# Side-chain requirements for a minibinder against a PilZ domain

The target was a PilZ domain-containing protein from Bacillales, with the sequence: MLYKRTEYFRYTFGEPLEAEFRIFKAEGQSNPGECKMLDLSPGGAKLYSTYDIPVGQRDVRLSLKFTVYNYPLDIYGKVLWKKPFNQGHMYGFEFEEDRKLGELIIGELKLRRRAEADAER

The starting design was a helical minibinder of 69 residues: MEEFLSSLSKDDLLDYAKDLLEDYLNPEGPSENQKKVLIRILNFMRRNAEEKGFTEEEKEEYERYRGLV

Predicted structure:
């Protein structure tokens, strides 16, 4: 019934943000892989990577490491969808529910937007 | 910005621009930065049209995207 308005705080990066992912499976975890973050919200991100990341496997969990402005973040989640793009795929990544991390993302995005606005004056 | 966009083929540039346009037209809420980024991509495509090899039909397509923003 009630919608979560603050979770619509979505930011599209002009230059994709460098990020690192790691895949966790029942058999173990992967080495880290590189990806680029195309957009970010408190609840998820759109990614690009040349690595082929599985979608829809129930035993697969990912972590995503990145820094928006100043505070390094390490967030667990899962890939909901992928589509071919360039030499890899775009991915829709959904974060695990964590209010503290969502608030950190919002704060970091506000600081980044302020810094960008100041640079444009 | 130009580093990432320079790495994309003309087909991927059109796909990326279309993806952003669809997000803009179906917002869960308004986003000024989505518009800014989309316009930057469309400007890049216009500036680099000969190098990327856009056909006249493809140029008309990305100019149409600009008209919807």
């Amino acid at each position: 019934m009630l919608y979560k308005r603050t979770e619509y705080f979505r930011y599209t990066f002009g230059e994709p943000l460098e990020a690192e992912f790691r895949i966790f499976k029942a058999e173990g975890q992967s080495n880290p892989g590189e990806c680029k973050m195309l957009d970010l919200s408190p609840g998820g991100a759109k990614l690009y990577s040349t690595y082929d990341i599985p979608v829809g496997q129930r035993d697969v969990r990912l972590s995503l490491k990145f820094t928006v402005y100043n505070y390094p973040l390490d967030i667990y989640g899962k890939v909901l969808w992928k589509k071919p793009f360039n030499q890899g795929h775009m991915y829709g990544f959904e974060f695990e529910e964590d209010r503290k991390l969502g608030e950190l993302i919002i704060g970091e995005l506000k600081l980044r937007r302020r810094a960008e606005a100041d640079a444009e004056r | 910005m130009e580093e990432f966009l320079s790495s994309l083929s003309k087909d991927d540039l059109l796909d990326y621009a279309k993806d952003l346009l669809e997000d803009y037209l179906n917002p869960e809420g308004p986003s000024e930065n989505q518009k800014k980024v989309l316009i930057r991509i469309l400007n890049f495509m216009r500036r680099n049209a000969e190098e990327k090899g856009f056909t006249e039909e493809e140029k008309e397509e990305y100019e149409r995207y600009r008209g919807l923003v």

The site comprised the target's R10–P16 loop, strands bearing L38, D39, K46 and K83, a loop carrying F85 and N86, and the helical residue E120. All structures and binding outcomes described here were predicted by computation, and none came from an assay. Each candidate was made from, and compared with, the best design so far, termed the working design.

## The rim and the patches at target P16 and F85

The E28H substitution was predicted to be roughly neutral for affinity. The binder's loop glutamate had only grazed target Y8, and histidine made no lasting contact, suggesting that little depended on this position. E28 was retained.

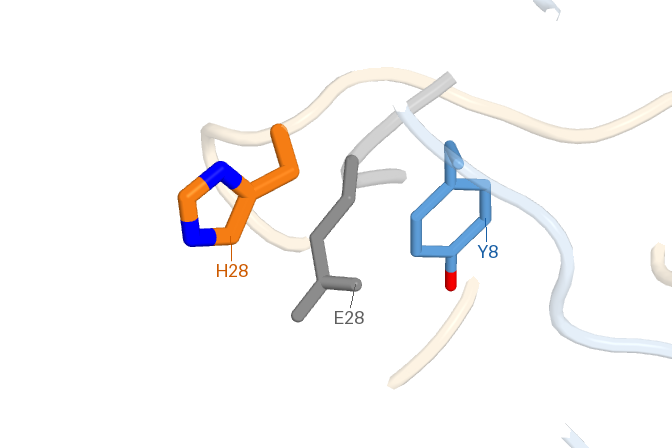
E28H near target Y8, with the old side chain in gray, the new one in orange and the target in blue. Throughout, dashed lines are the polar contacts of just the one model drawn; a bond that most other predictions lack is treated as absent in the text.

Versus the working design, F4V was predicted to bind far worse. In binder helix 1, F4 had rested against target P16, K36 and L38, whereas the valine candidate could not be placed reliably. A short, branched side chain probably could not span the surface covered by the ring.

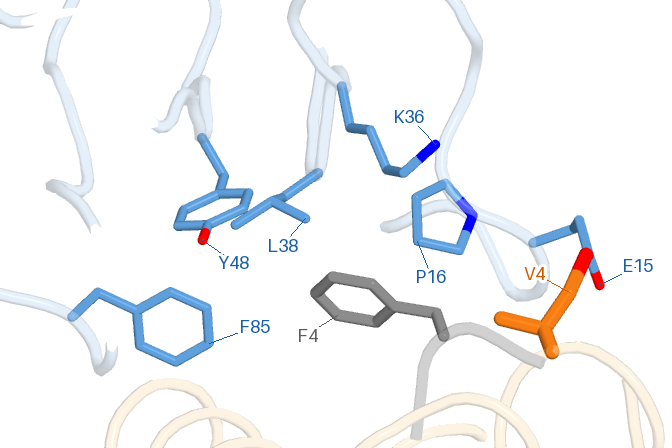
F4V with target P16, K36, L38 and Y48.

By the model's reckoning, the D12E variant was a weaker binder than the working design. Either acid at this helix 2 position lay against target F85 and N86 and hydrogen-bonded to the N86 backbone, so the contacts did not explain the loss.

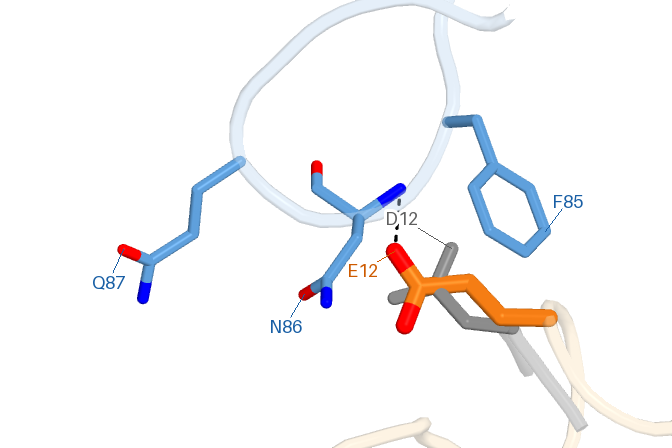
D12E beside target F85, N86 and Q87.

With L8K, Y16T, D23H and S31T on the binder, predicted binding fell sharply. Binder L8 and Y16 had flanked target F85, D23 had formed salt bridges with target R10 and K46, and S31 had brushed R10. No dependable binding mode emerged. Losing hydrophobic cover over F85 was a plausible cause, although no mutation was isolated.

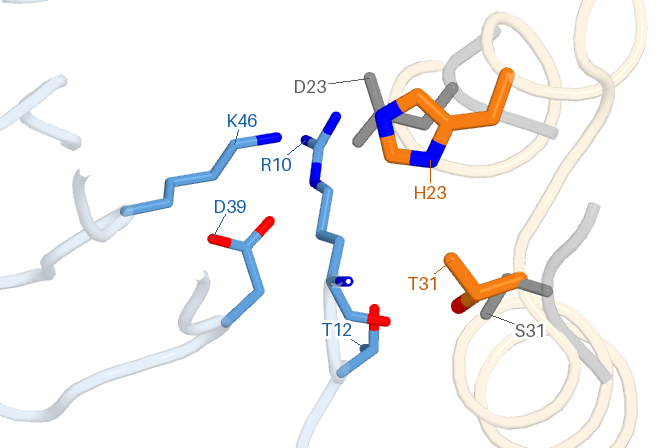
D23H and S31T, laid onto the earlier design's pose, with target R10, T12, D39 and K46.

## The binder's N-terminus and the target's R10–P16 loop

The M1F, Q34S, T55S and R66L substitutions together reduced predicted affinity. Binder F1 kept the backbone hydrogen bond to target E15 and added packing along G14–P16. On the binder, position 34 stayed marginal and positions 55 and 66 stayed off the interface. Binder S31 and E32 gained contacts, but F4 lost target L38 and D23 lost target K46, leaving no clear single cause.

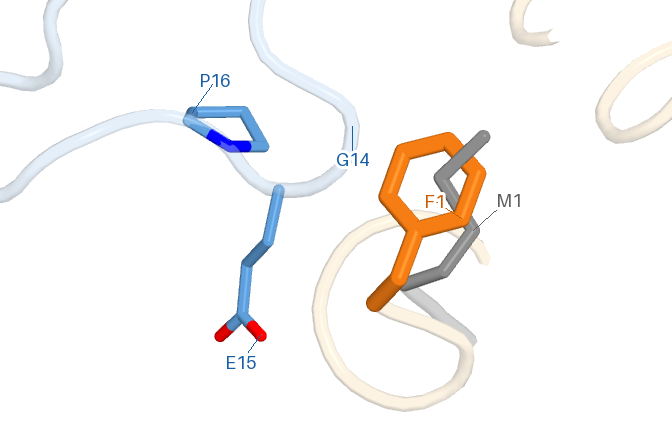
M1F against target G14, E15 and P16.

Versus the working design, the combination of M1F, Q34S, I39L and R66L was expected to bind worse. Binder F1 again lay along target G14–P16, now without its hydrogen bond, and position 39 engaged nothing before or after. The same contacts with target L38 and K46 disappeared. This repetition implicated the shared mutations without distinguishing among them.

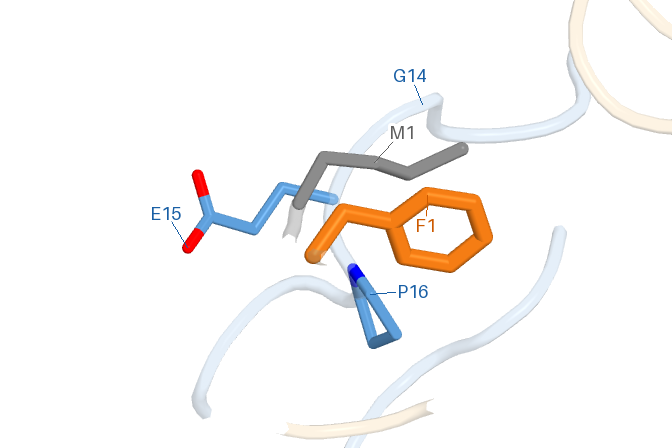
M1F alongside target G14, E15 and P16.

The S7G, D12E, D15E and V37R variant was modelled as a much weaker binder than the working design. Its placement was uncertain. Previously, binder S7 had skimmed target N86, D15 had paired with target K83, and V37 in helix 3 had fitted against target T12 and G14. Arginine may have crowded that loop and glycine loosened helix 1, while D12E had already been unfavorable alone.

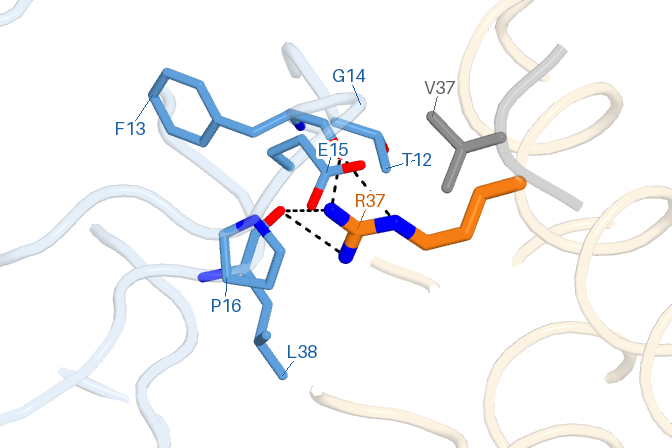
V37R with target T12, F13 and G14.

With D19L, S31V, N33W and V37T on the binder, computed binding dropped steeply. No convincing complex formed. The mutations removed the charge through which binder D19 had paired with target K46 and K83, and put a bulky ring where N33 had hydrogen-bonded to the target T12 backbone. Either could have contributed, as could the changes at binder positions 31 and 37.

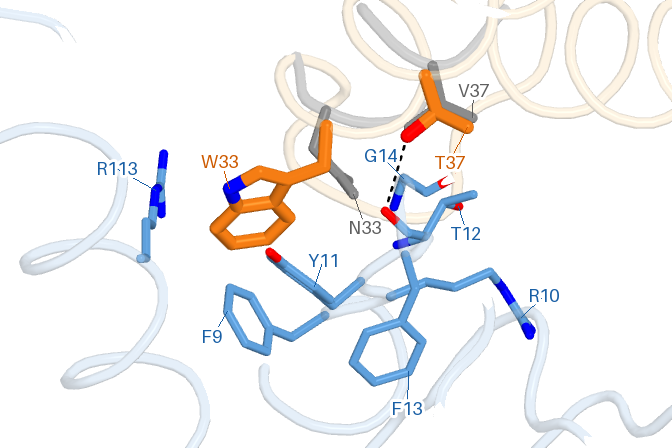
N33W and V37T along target F9–G14.

The F4M substitution greatly reduced predicted affinity. Of the ring's target partners, P16, K36 and L38, methionine kept only P16. Binder helix 3 also lost its salt bridge to target E120 and its packing against target G14. Together with F4V, this suggested that the patch needed a broad aromatic surface and that hydrophobicity alone was insufficient.

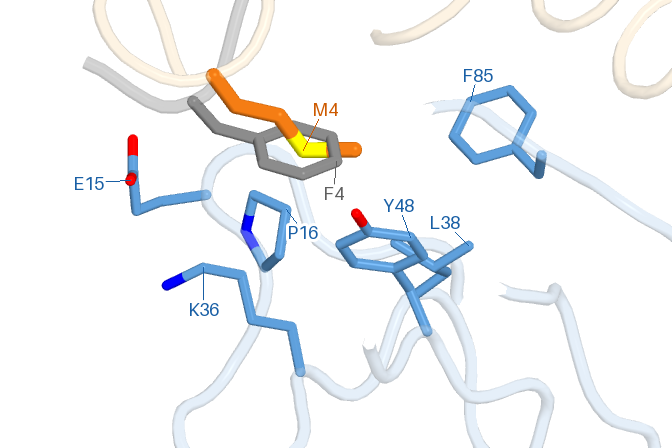
F4M with target P16, K36, L38 and Y48.

## The polar region around target T12, D39 and K46

Versus the working design, L20R was predicted to bind better. The helix 2 leucine had scarcely reached target T12. Arginine packed against it, hydrogen-bonded to it and formed a salt bridge with target D39, gains that apparently outweighed the nearby positive charge of target K46. Binder D15 meanwhile exchanged its salt bridge with target K83 for contact with F85. L20R was carried forward.

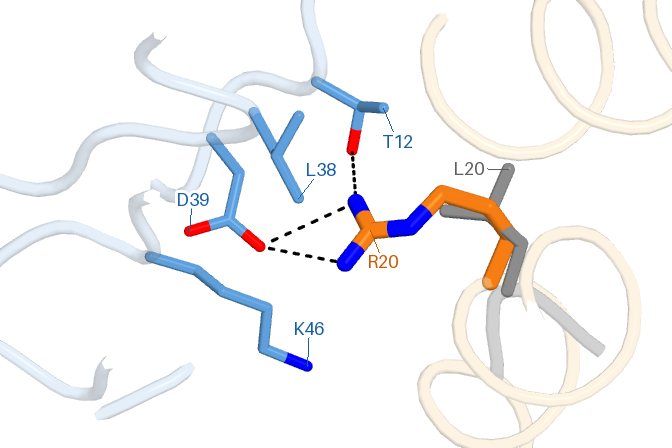
L20R among target T12, L38, D39 and K46.

By the model's reckoning, the D23Q, P30A, N33S and Q34T variant was a stronger binder than the working design. Neutral Q23 gave up a salt bridge but stayed against target R10, plausibly relieving repulsion from target D39. Binder S33 preserved the contacts with target Y11 and T12, T34 gained a hydrogen bond to target T12, and S31 gained one to the target R10 backbone. Binder position 30 remained unengaged. All four mutations were adopted, their separate contributions unresolved.

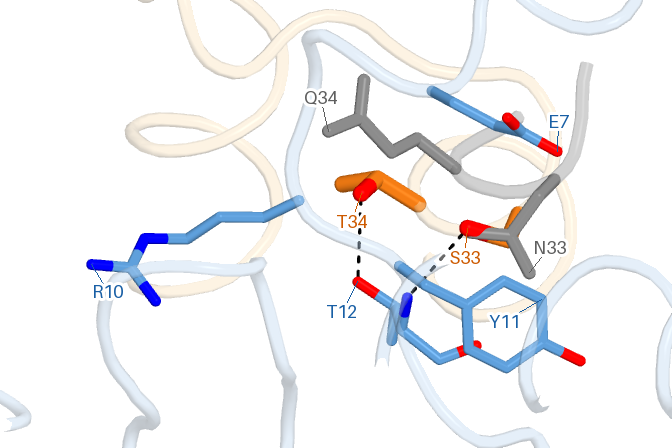
N33S and Q34T beside target R10, Y11 and T12.

With D12E, R20K, Q23D and A30P on the binder, predicted binding was far lower. Binder K20 lacked arginine's bonds to target T12 and D39 yet remained near target K46. The restored D23 paired with that lysine but again sat close to target D39. Poorer charge matching was a reasonable explanation, confounded by D12E and the restored proline.

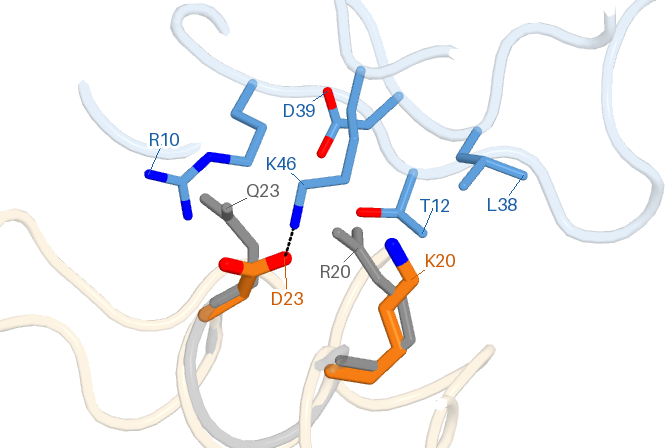
R20K and Q23D with target R10, T12, D39 and K46.

The S7T, D12Q, P27M and T34Y substitutions severely reduced computed affinity. The candidate had no reliable placement. Binder S7 and P27 had made little or no contact, whereas D12 and T34 had hydrogen-bonded to target N86 and T12, respectively. Larger side chains at those two positions were therefore the likelier causes.

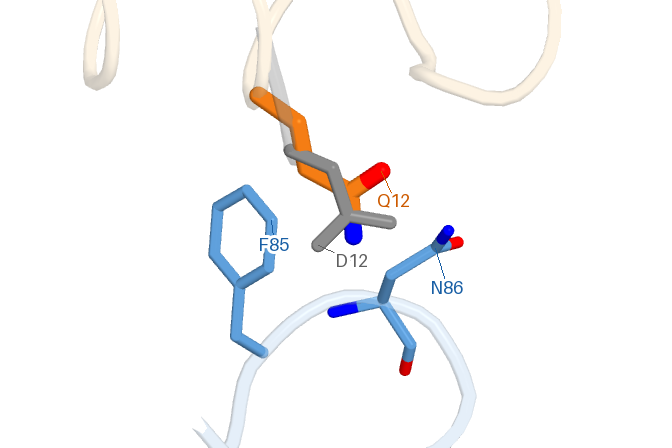
D12Q beside target F85 and N86.

Versus the working design, the combination of E2K, F4I, D19L and E28F was predicted to bind far worse. Its orientation on the target was unresolved. Binder E2 and E28 had been peripheral, so the loss more probably arose from removing the F4 ring from target P16, K36 and Y48, or the D19 charge from target K46 and K83.

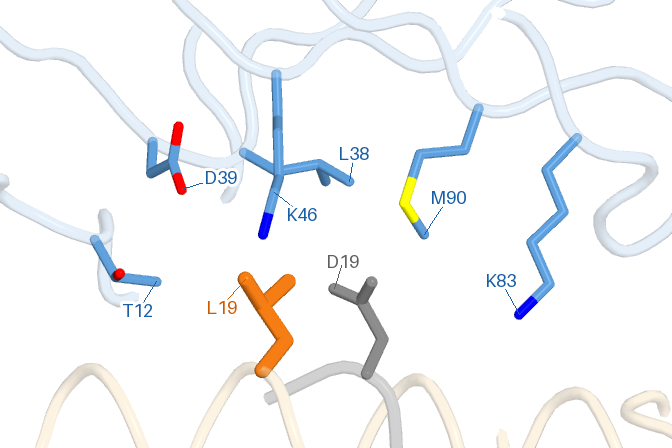
D19L with target K46, K83 and M90.

## The surface around target K83 and F85

The D15I variant was modelled as a stronger binder than the working design. Since L20R, this helix 2 aspartate had lain against target F85 without a salt bridge. Isoleucine kept that contact, and binder D12 regained its own with the same ring. A nonpolar side chain presumably suited the aromatic surface better than an unpaired charge. D15I was carried forward.

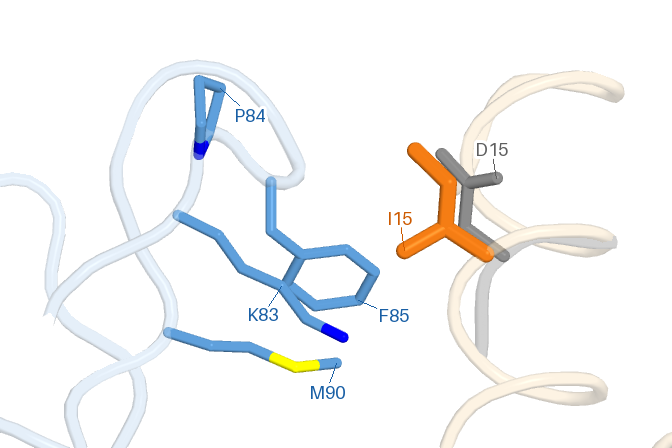
D15I with target K83, P84, F85 and M90.

With D19F on the binder, predicted binding fell far below that of the working design. Phenylalanine still lay against target K46 and M90 but could not replace the salt bridges to K46 and K83, and binder Y16 lost contact with target L38. Consistent with both D19L candidates, this implied that the negative charge mattered.

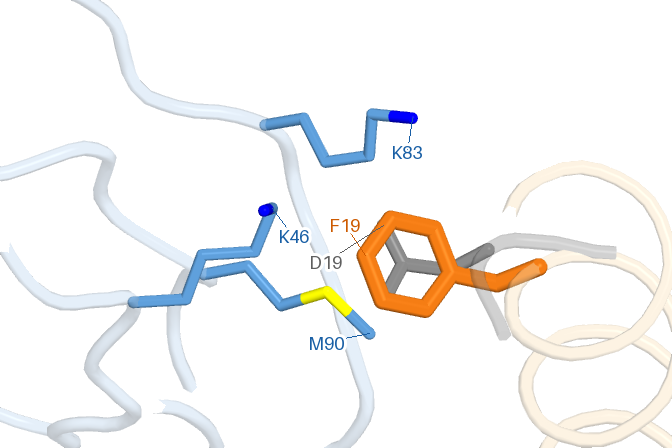
D19F among target K46, K83 and M90.

The L8Y substitution greatly reduced predicted affinity. Both side chains at this binder loop position met target F85 and N86, although binder F4 lost target Y48. The larger tyrosine may have disturbed neighboring packing, but the contacts did not account for so large a loss.

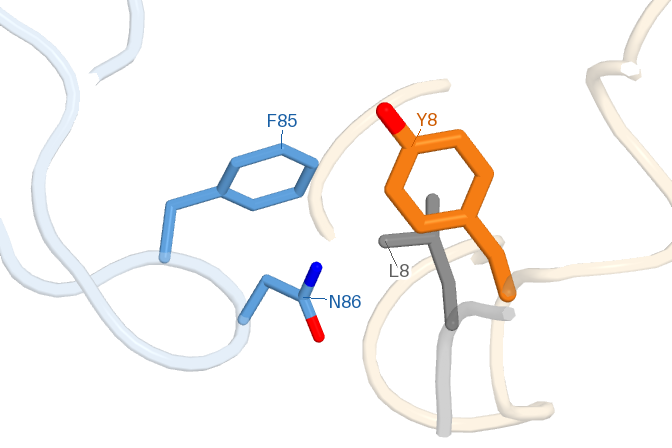
L8Y beside target F85 and N86.

## The interface as a whole

The best design carried D15I, L20R, D23Q, P30A, N33S and Q34T. Its interface was modelled with confidence, and it was predicted to bind far better than the starting design.

Its sequence was: MEEFLSSLSKDDLLIYAKDRLEQYLNPEGASESTKKVLIRILNFMRRNAEEKGFTEEEKEEYERYRGLV

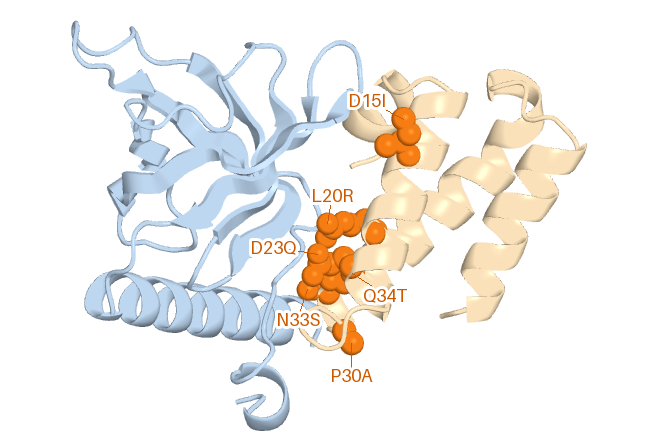
The final complex, with the target in pale blue, the binder in pale orange and side chains differing from the start as orange spheres.

The predictions favored a binder with phenylalanine at position 4, against target P16, K36 and Y48, and with L8, I15 and Y16 providing hydrophobic cover for target F85. Among the binder's charged residues, they favored a short aspartate at 12 for the target N86 backbone, aspartate at 19 for target K46 and K83, and arginine at 20 for target T12 and D39. Along the target's R10–T12 segment, they preferred neutral Q23 and the small hydroxyl residues S33 and T34, although only as a group with A30.

The predictions disfavored non-aromatic replacements at binder position 4, tyrosine at 8, glutamate at 12 and hydrophobic residues at 19. On the weaker evidence of combined mutations, they also argued against lysine at 8 or 20 and bulky side chains at 33, 34 or 37.